# A minibinder against a putative bacterial hydrolase

The binder covered a patch of loops, helical segments and a little strand on a putative bacterial hydrolase, where nonpolar side chains lay among charged groups and exposed backbone. None of the binders described here was made or assayed; their structures and binding effects are all predictions.

Target sequence: MNIEQTAVVLIDVQGKLATIMNDSEHTVNNIEKLVKGAKVLDLPVLWLEQYPKGLGPTVPSIAAELGEQKPIEKVTFSAWKTDEFKNALIALNRKNILICGIEAHICVYQTAKDLNNAGFNVEVVTDAIDSRNEANKQLAIQRLMQDRIALTSVETALFELVEVASGDRFKQISKIVK

Starting binder, 66 residues: MTVEEMVEELGELDPDIAGQLLYFEMTIGEAAAEDGTPEERAEEERQFARLARDDLAEARRKAAAQ

Folding the sequences together gives this model.
Amino acid sequence: MNIEQTAVVLIDVQGKLATIMNDSEHTVNNIEKLVKGAKVLDLPVLWLEQYPKGLGPTVPSIAAELGEQKPIEKVTFSAWKTDEFKNALIALNRKNILICGIEAHICVYQTAKDLNNAGFNVEVVTDAIDSRNEANKQLAIQRLMQDRIALTSVETALFELVEVASGDRFKQISKIVK
Amino acid sequence: MTVEEMVEELGELDPDIAGQLLYFEMTIGEAAAEDGTPEERAEEERQFARLARDDLAEARRKAAAQ
């Protein structure tokens, strides 16, 4: 997995919905690390919000890392079913996709499956996904494995992208993940 | 017009948005019902009613513009 072929998909990490996740504080912190790492590595982030008039905006600490970028709003569970997202992803021309967000067994799983079927090399960042209960998160992980969709972690993914334990990028990524 | 009637009409005009409103109820609404204070529950009920009203008005405008 290399930087030039990689993008991050950030799914529905919205304040009200995020607070009711099973391990909300830990998951949000790991998502923040992934987004900060993506910024260091100049990875594009495809940023989604589900029904934001009801579910509210993305968690402020995460939204702050995205600067002037605006989220793509969706009413579909799979982001691939939203034309604006699909067109944006195709336009990036990147084959390696890191997926994070909530809920693991709904929007995350359905998006991962659709992208895998569309020919992308998908990796789901398992410490940066969550569900309202642990059983549904574990079900999503088991289904991803059955579907042969790769699983990763924030630290695993970021160090695979940095490749070498030296230089400015390595120093910045090491500080983020510690 | 009751909230139930608004949701029913919304489902006929824009089933995708009706689905999102119901998703809000299944997640945020159920959490408030199970673990919320009386004030939190009342606020989520008011928010659901407001969302239903606003979404129905938007759906009616779109239908009229066709």
């Amino acid at each position: 997995m290399n930087i030039e072929q990689t993008a991050v998909v950030l799914i529905d990490v919205q304040g009200k919905l995020a607070t009711i996740m099973n391990d909300s504080e830990h998951t949000v912190n790991n998502i923040e690390k992934l987004v900060k790492g993506a910024k260091v590595l100049d990875l594009p982030v495809l940023w989604l919000e589900q029904y934001p008039k009801g579910l509210g905006p993305t968690v402020p600490s995460i939204a702050a890392e995205l600067g002037e970028q605006k989220p793509i709003e969706k009413v579909t569970f799979s982001a691939w079913k939203t034309d604006e997202f699909k067109n944006a992803l195709i336009a990036l021309n990147r084959k390696n996709i890191l997926i994070c967000g909530i809920e693991a067994h709904i929007c995350v799983y359905q998006t991962a499956k659709d992208l895998n079927n569309a020919g992308f090399n998908v990796e789901v960042v398992t410490d940066a996904i969550d569900s309202r209960n642990e059983a549904n998160k574990q079900l999503a992980i088991q289904r991803l494995m059955q579907d042969r969709i790769a699983l990763t972690s924030v630290e695993t993914a970021l160090f695979e992208l940095v490749e070498v334990a030296s230089g400015d990028r390595f120093k910045q990524i090491s500080k983020i993940v510690k | 017009m009751t909230v139930e009637e608004m949701v029913e009409e919304l489902g006929e005009l824009d089933p995708d948005i009706a689905g999102q409103l119901l998703y809000f109820e299944m997640t945020i609404g159920e959490a408030a019902a199970e673990d919320g204070t009386p004030e939190e529950r009342a606020e989520e009920e008011r928010q659901f009613a407001r969302l239903a009203r606003d979404d129905l008005a938007e759906a009616r405008r779109k239908a009229a513009a066709q």

Binder helix 2 ran from target V75, Q50 and Y51 across to L55, L17, E103 and R132. Helix 3 met target Y51, K53, G54 and K16. Each step mutated the template, meaning the best design up to that point.

## Helix 2 and the surface around target Q50 and V75

Step 1 made Q20→L + Q47→A + D55→E, and the binder ended up with worse predicted binding. L20 still lay against target Q50, Y51 and V75, but could not make glutamine's hydrogen bonds to Q50 and the V75 backbone. A47 gave up bonds to target K16 and the G54 backbone, while E55 kept the links to target Y51 and K53. The lost hydrogen bonds were the likely cost, though no mutation was isolated.

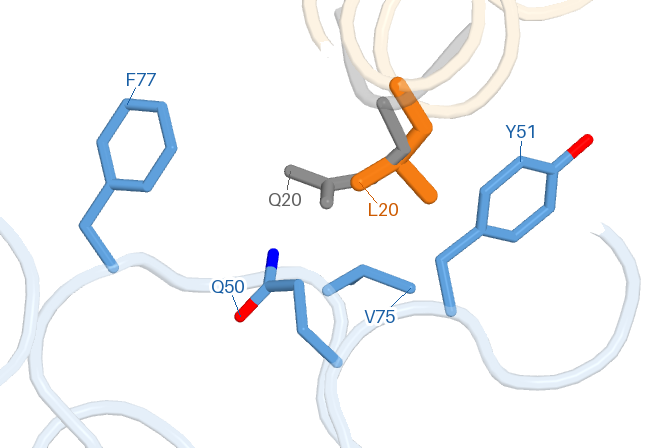
Q20→L beside target Q50, Y51, V75 and F77, with the old side chain gray, the new one orange and target residues blue. Only one of the repeated predictions is pictured each time, with dashes for its possible hydrogen bonds; a bond that most other predictions lack is treated as absent in the text.

Given Q20→N in step 2, the variant was expected to surpass the template in binding. Asparagine kept both hydrogen bonds, to target Q50 and the V75 backbone, while no longer pressing against Q50. Binder F24 shifted from target Y51 to L55. The shorter amide may have let the helix seat better, and this variant became the template.

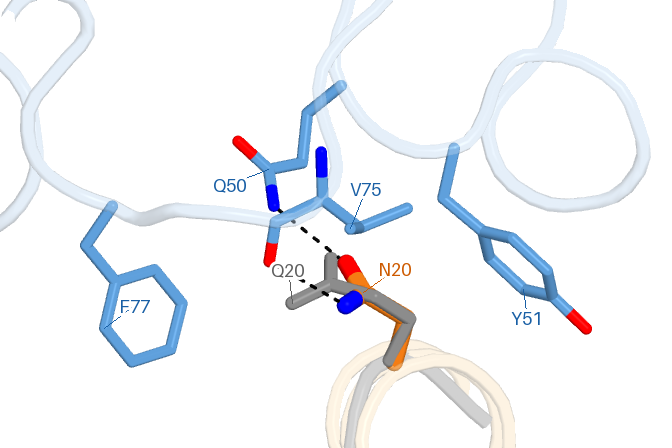
Q20→N with target Q50, Y51, V75 and F77.

With F24→Y + I28→E in step 3, predicted binding suffered. Y24 touched target G54 and L55 as phenylalanine had. E28 stayed against target K16 and L55 and added a hydrogen bond to the L17 backbone. Placing polar groups beside a leucine may have cost more than that bond returned, and the pair was dropped.

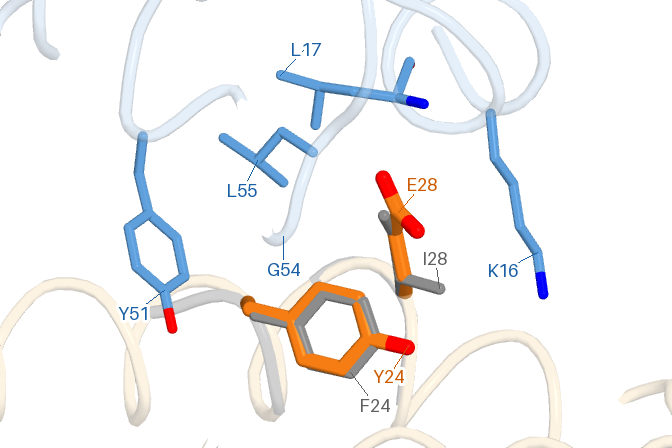
F24→Y + I28→E near target K16, L17, Y51, G54 and L55.

Introduced in step 4, N20→W + F24→L was a large setback for modelled binding. Tryptophan reached target F77 and kept the V75 backbone bond, but lost the bond to Q50. Binder Y23 also came away from target L55 and F77, which suggested crowding by the indole ring. L24 retained the contacts of F24.

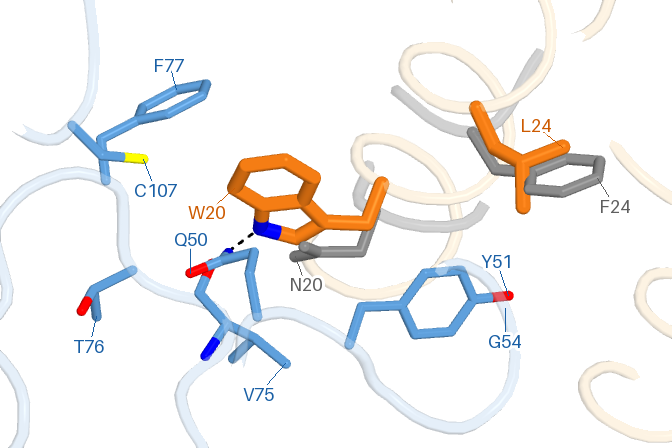
N20→W + F24→L among target Q50, Y51, G54, V75 and F77.

As for N20→D + F24→M + M26→F in step 5, predicted binding ended up far worse. The variant could not be placed reliably on the target, so its contacts were unknown. Aspartate lacks the hydrogen-bond donor that asparagine offered near target Q50 and V75, which was one possible cause. Another was the new ring at position 26, where methionine had only grazed target R132.

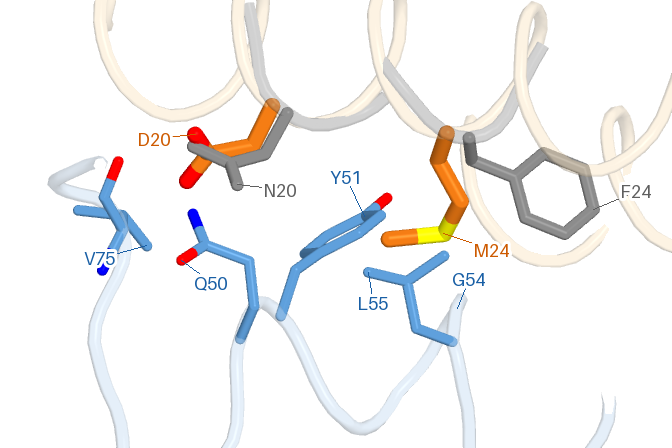
N20→D + F24→M, laid onto the earlier design's pose, with target Q50, Y51, G54, L55 and V75.

## Helix 3 along target K53 and G54

Given A32→V + Q47→K, the step 6 variant was expected to bind better than the template. K47 kept glutamine's hydrogen bond to the target G54 backbone and also rested against that residue, while V32 came just within reach of target K16. Glycine leaves the backbone open to a long side chain, which may have suited lysine, but the credit could not be divided. Both mutations were carried forward.

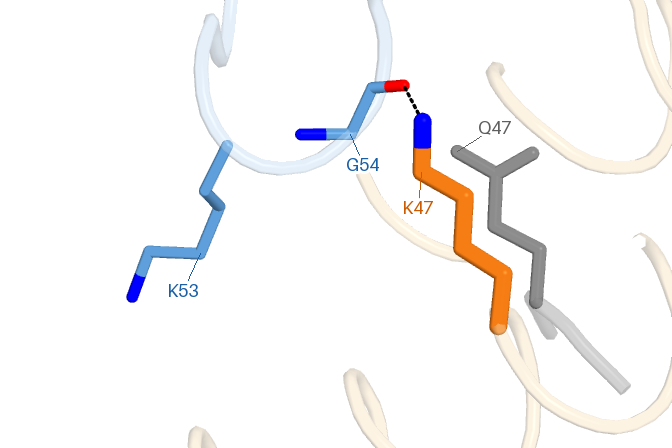
Q47→K next to target K53 and G54.

When it came to L51→Q + D55→M in step 7, computed binding suffered badly. L51 had lain against target K53 and G54, which Q51 hardly reached. M55 touched target K53, but without aspartate's salt bridge to it or hydrogen bond to Y51. Exchanging the polar and nonpolar roles of these positions apparently suited neither.

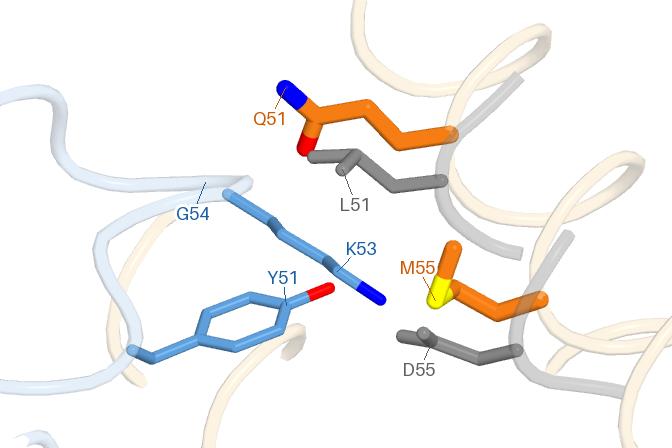
L51→Q + D55→M facing target Y51, K53 and G54.

Introduced in step 8, D16→N + D55→L was a major setback for predicted binding. N16 settled against target V75, but binder I17 left it and binder K47 lost its hold on target G54. Leucine made neither polar link to target Y51 and K53. Together with step 7, this pointed to a need for a carboxylate at position 55, although neither step changed it alone.

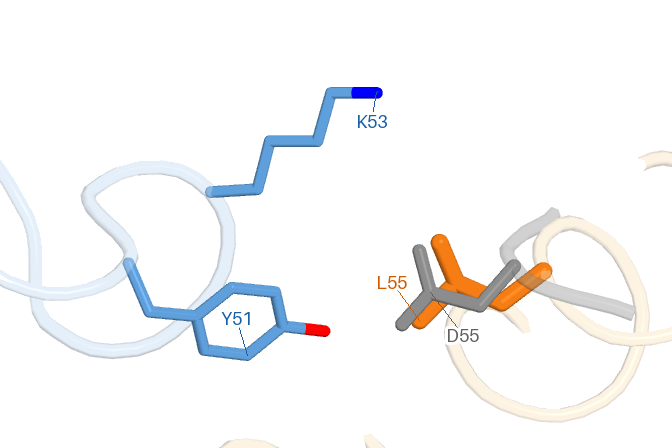
D55→L beside target Y51 and K53.

## The stretch from target Y51 to R132, and the rim of helix 3

As for L21→H + F24→M + M26→D in step 9, the binder ended up with better predicted binding. L21 had merely brushed target Y51, whereas histidine lay against it and formed a hydrogen bond. M24 added target Y51 to its contacts with G54 and L55. D26 put a negative charge near target R132, though with little contact. Closer engagement of Y51 plausibly outweighed a few contacts lost elsewhere, and all three mutations entered the template.

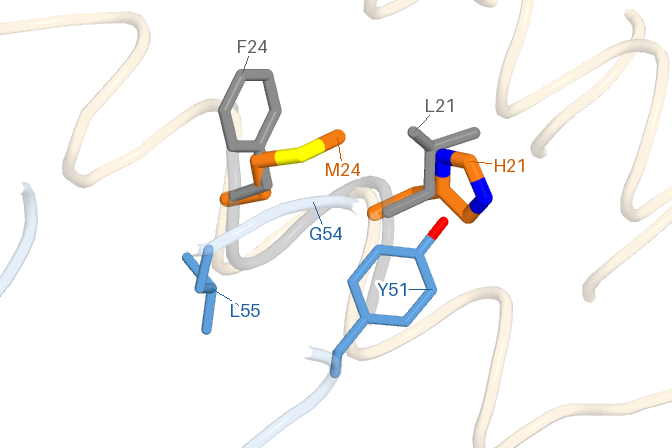
L21→H + F24→M with target Y51, G54 and L55.

Given D26→N + A31→G in step 10, the variant was expected to fall short of the template in binding. N26 remained at the fringe of target R132, and G31 lost alanine's faint touch on target I20. These small changes did not explain the result. Removing the charge or putting a flexible glycine in the helix could have contributed.

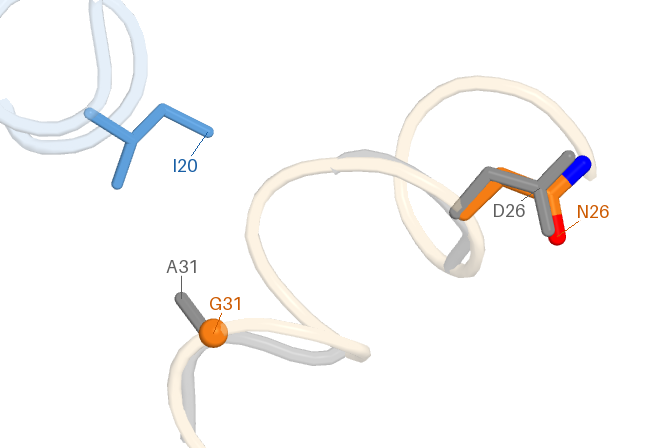
D26→N + A31→G with target I20.

With F48→R in step 11, predicted binding was essentially unaffected. Neither side chain made lasting contact with the target. Binder K47 no longer sat close to the similarly charged target K16, but this brought no clear gain, and the template stayed as it was.

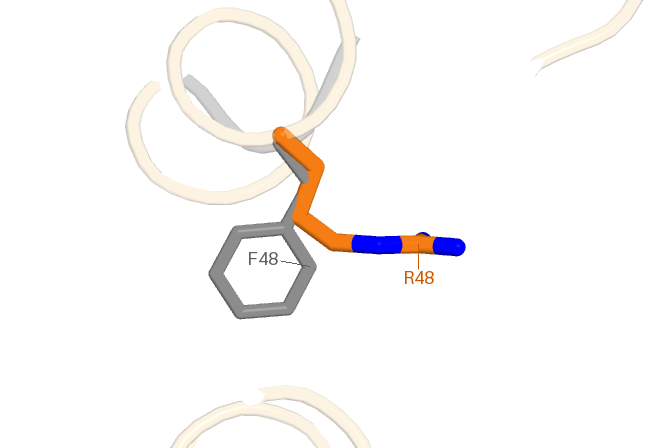
F48→R, with no target residue near enough to draw.

Introduced in step 12, I17→W + T27→Y was a severe setback for computed binding. I17 had rested on target V75, and T27 on target L17 and R132. The variant had no dependable placement, so it could only be inferred that one or both aromatic rings were too large for these sites.

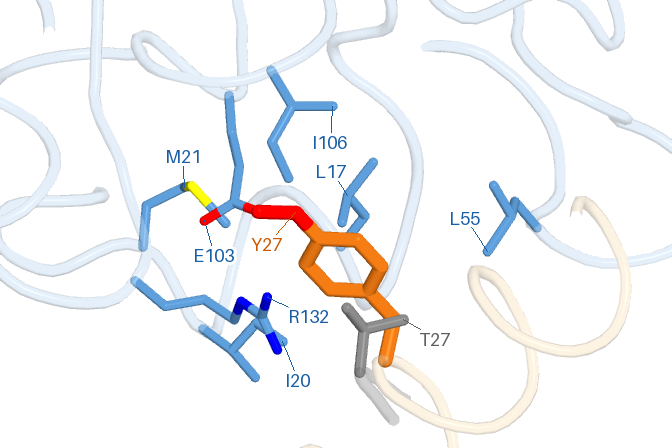
T27→Y among target L17, I20, M21, L55, E103, I106 and R132.

Step 13 made T27→Y + K47→Q + L51→E, and the binder ended up far worse in predicted binding. Again no trustworthy complex emerged. Sharing Y27 with step 12 made bulk at that position a suspect, but the variant also replaced the binder residues that had lain on target G54 and K53.

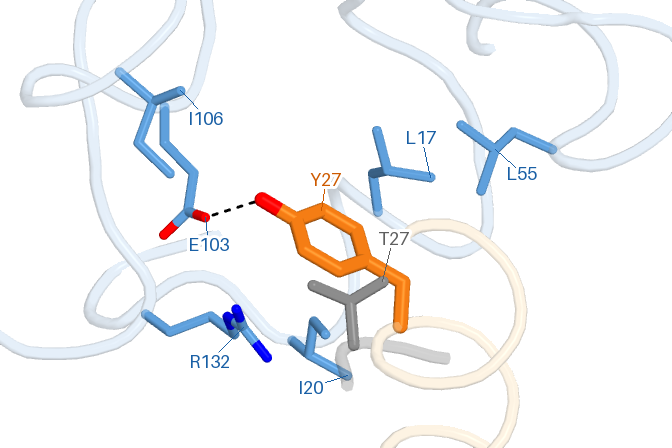
T27→Y with target L17, I20, L55, E103, I106 and R132.

Given E44→F + F48→R in step 14, the variant was expected to surpass the template in binding, and it became the new template. Neither position held a steady target contact before or after. Binder M24 lost its touch on target Y51, and binder K47 was again clear of target K16, as in step 11. Because F48→R alone had been neutral, the gain probably involved F44, by itself or with R48. The contacts did not show how.

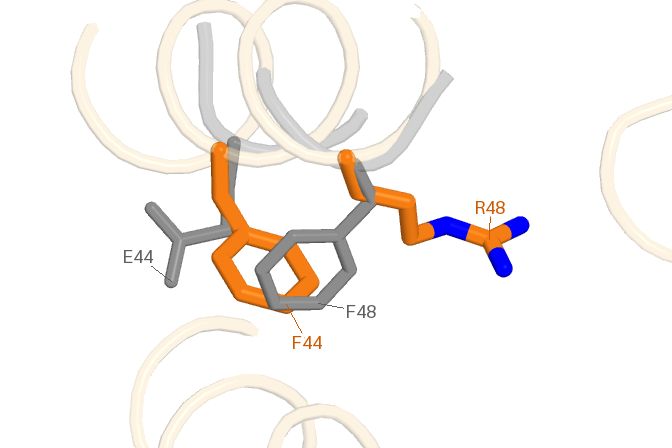
E44→F + F48→R, with no target residue close enough to show.

On the matter of Y23→R in step 15, predicted binding suffered. Tyrosine had covered target L17 and L55 while hydrogen-bonding to E103. Arginine formed a salt bridge with E103, but left both leucines and brought its positive charge near target R132. The lost packing and the repulsion probably outweighed the new bridge, and Y23 stayed.

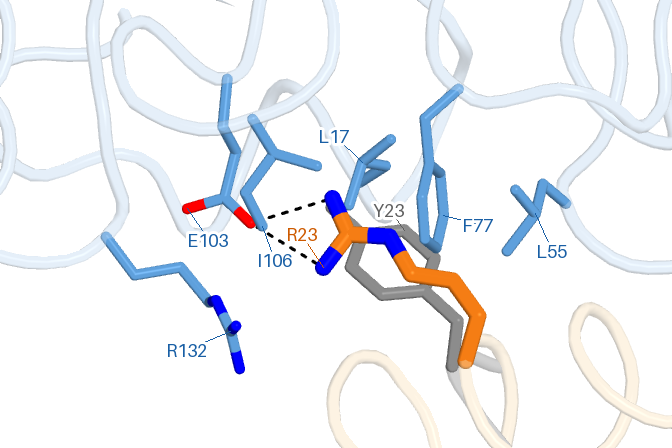
Y23→R among target L17, L55, F77, E103, I106 and R132.

## The whole interface

The best design came from step 14 and was predicted to bind far better than the start. It carried Q20→N + L21→H + F24→M + M26→D + A32→V + E44→F + Q47→K + F48→R.

Final binder: MTVEEMVEELGELDPDIAGNHLYMEDTIGEAVAEDGTPEERAEFERKRARLARDDLAEARRKAAAQ

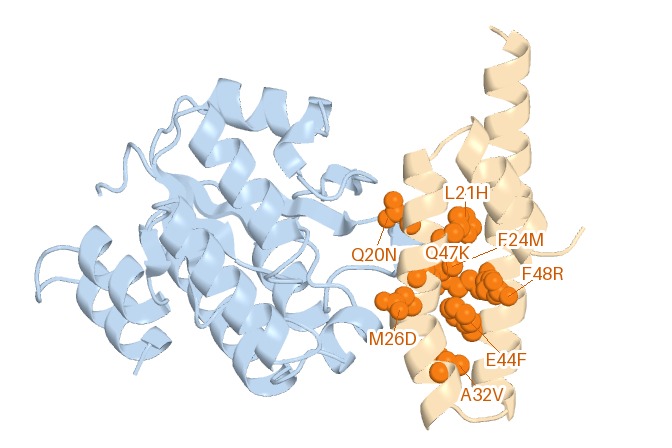
The final complex, with the target pale blue, the binder pale orange and side chains that differ from the start as orange spheres.

On helix 2, the predictions favored a compact amide at position 20, bonded to target Q50 and the V75 backbone, with binder D16 and I17 resting on V75. Tyrosine suited position 23, where it served both the target's leucines and E103. H21, M24 and D26 were favored as a group: a hydrogen-bonding ring for target Y51, a flexible nonpolar chain over G54 and L55, and an acid that formed a salt bridge with R132 in the final model. A small T27 and a nonpolar I28 completed this face.

On helix 3, the favored designs had lysine at 47 on the target G54 backbone, leucine at 51 against target K53, and aspartate at 55 linking target Y51 and K53. F44 with R48 helped predicted binding without steady target contact.

The changes to avoid, mostly inferred from combined mutations, were bulky aromatics at binder positions 17, 20 and 27, loss of the amide at 20, polar replacements at 28 and 51, and nonpolar ones at 55. The predictions also disfavored arginine at 23, beside the target's own R132.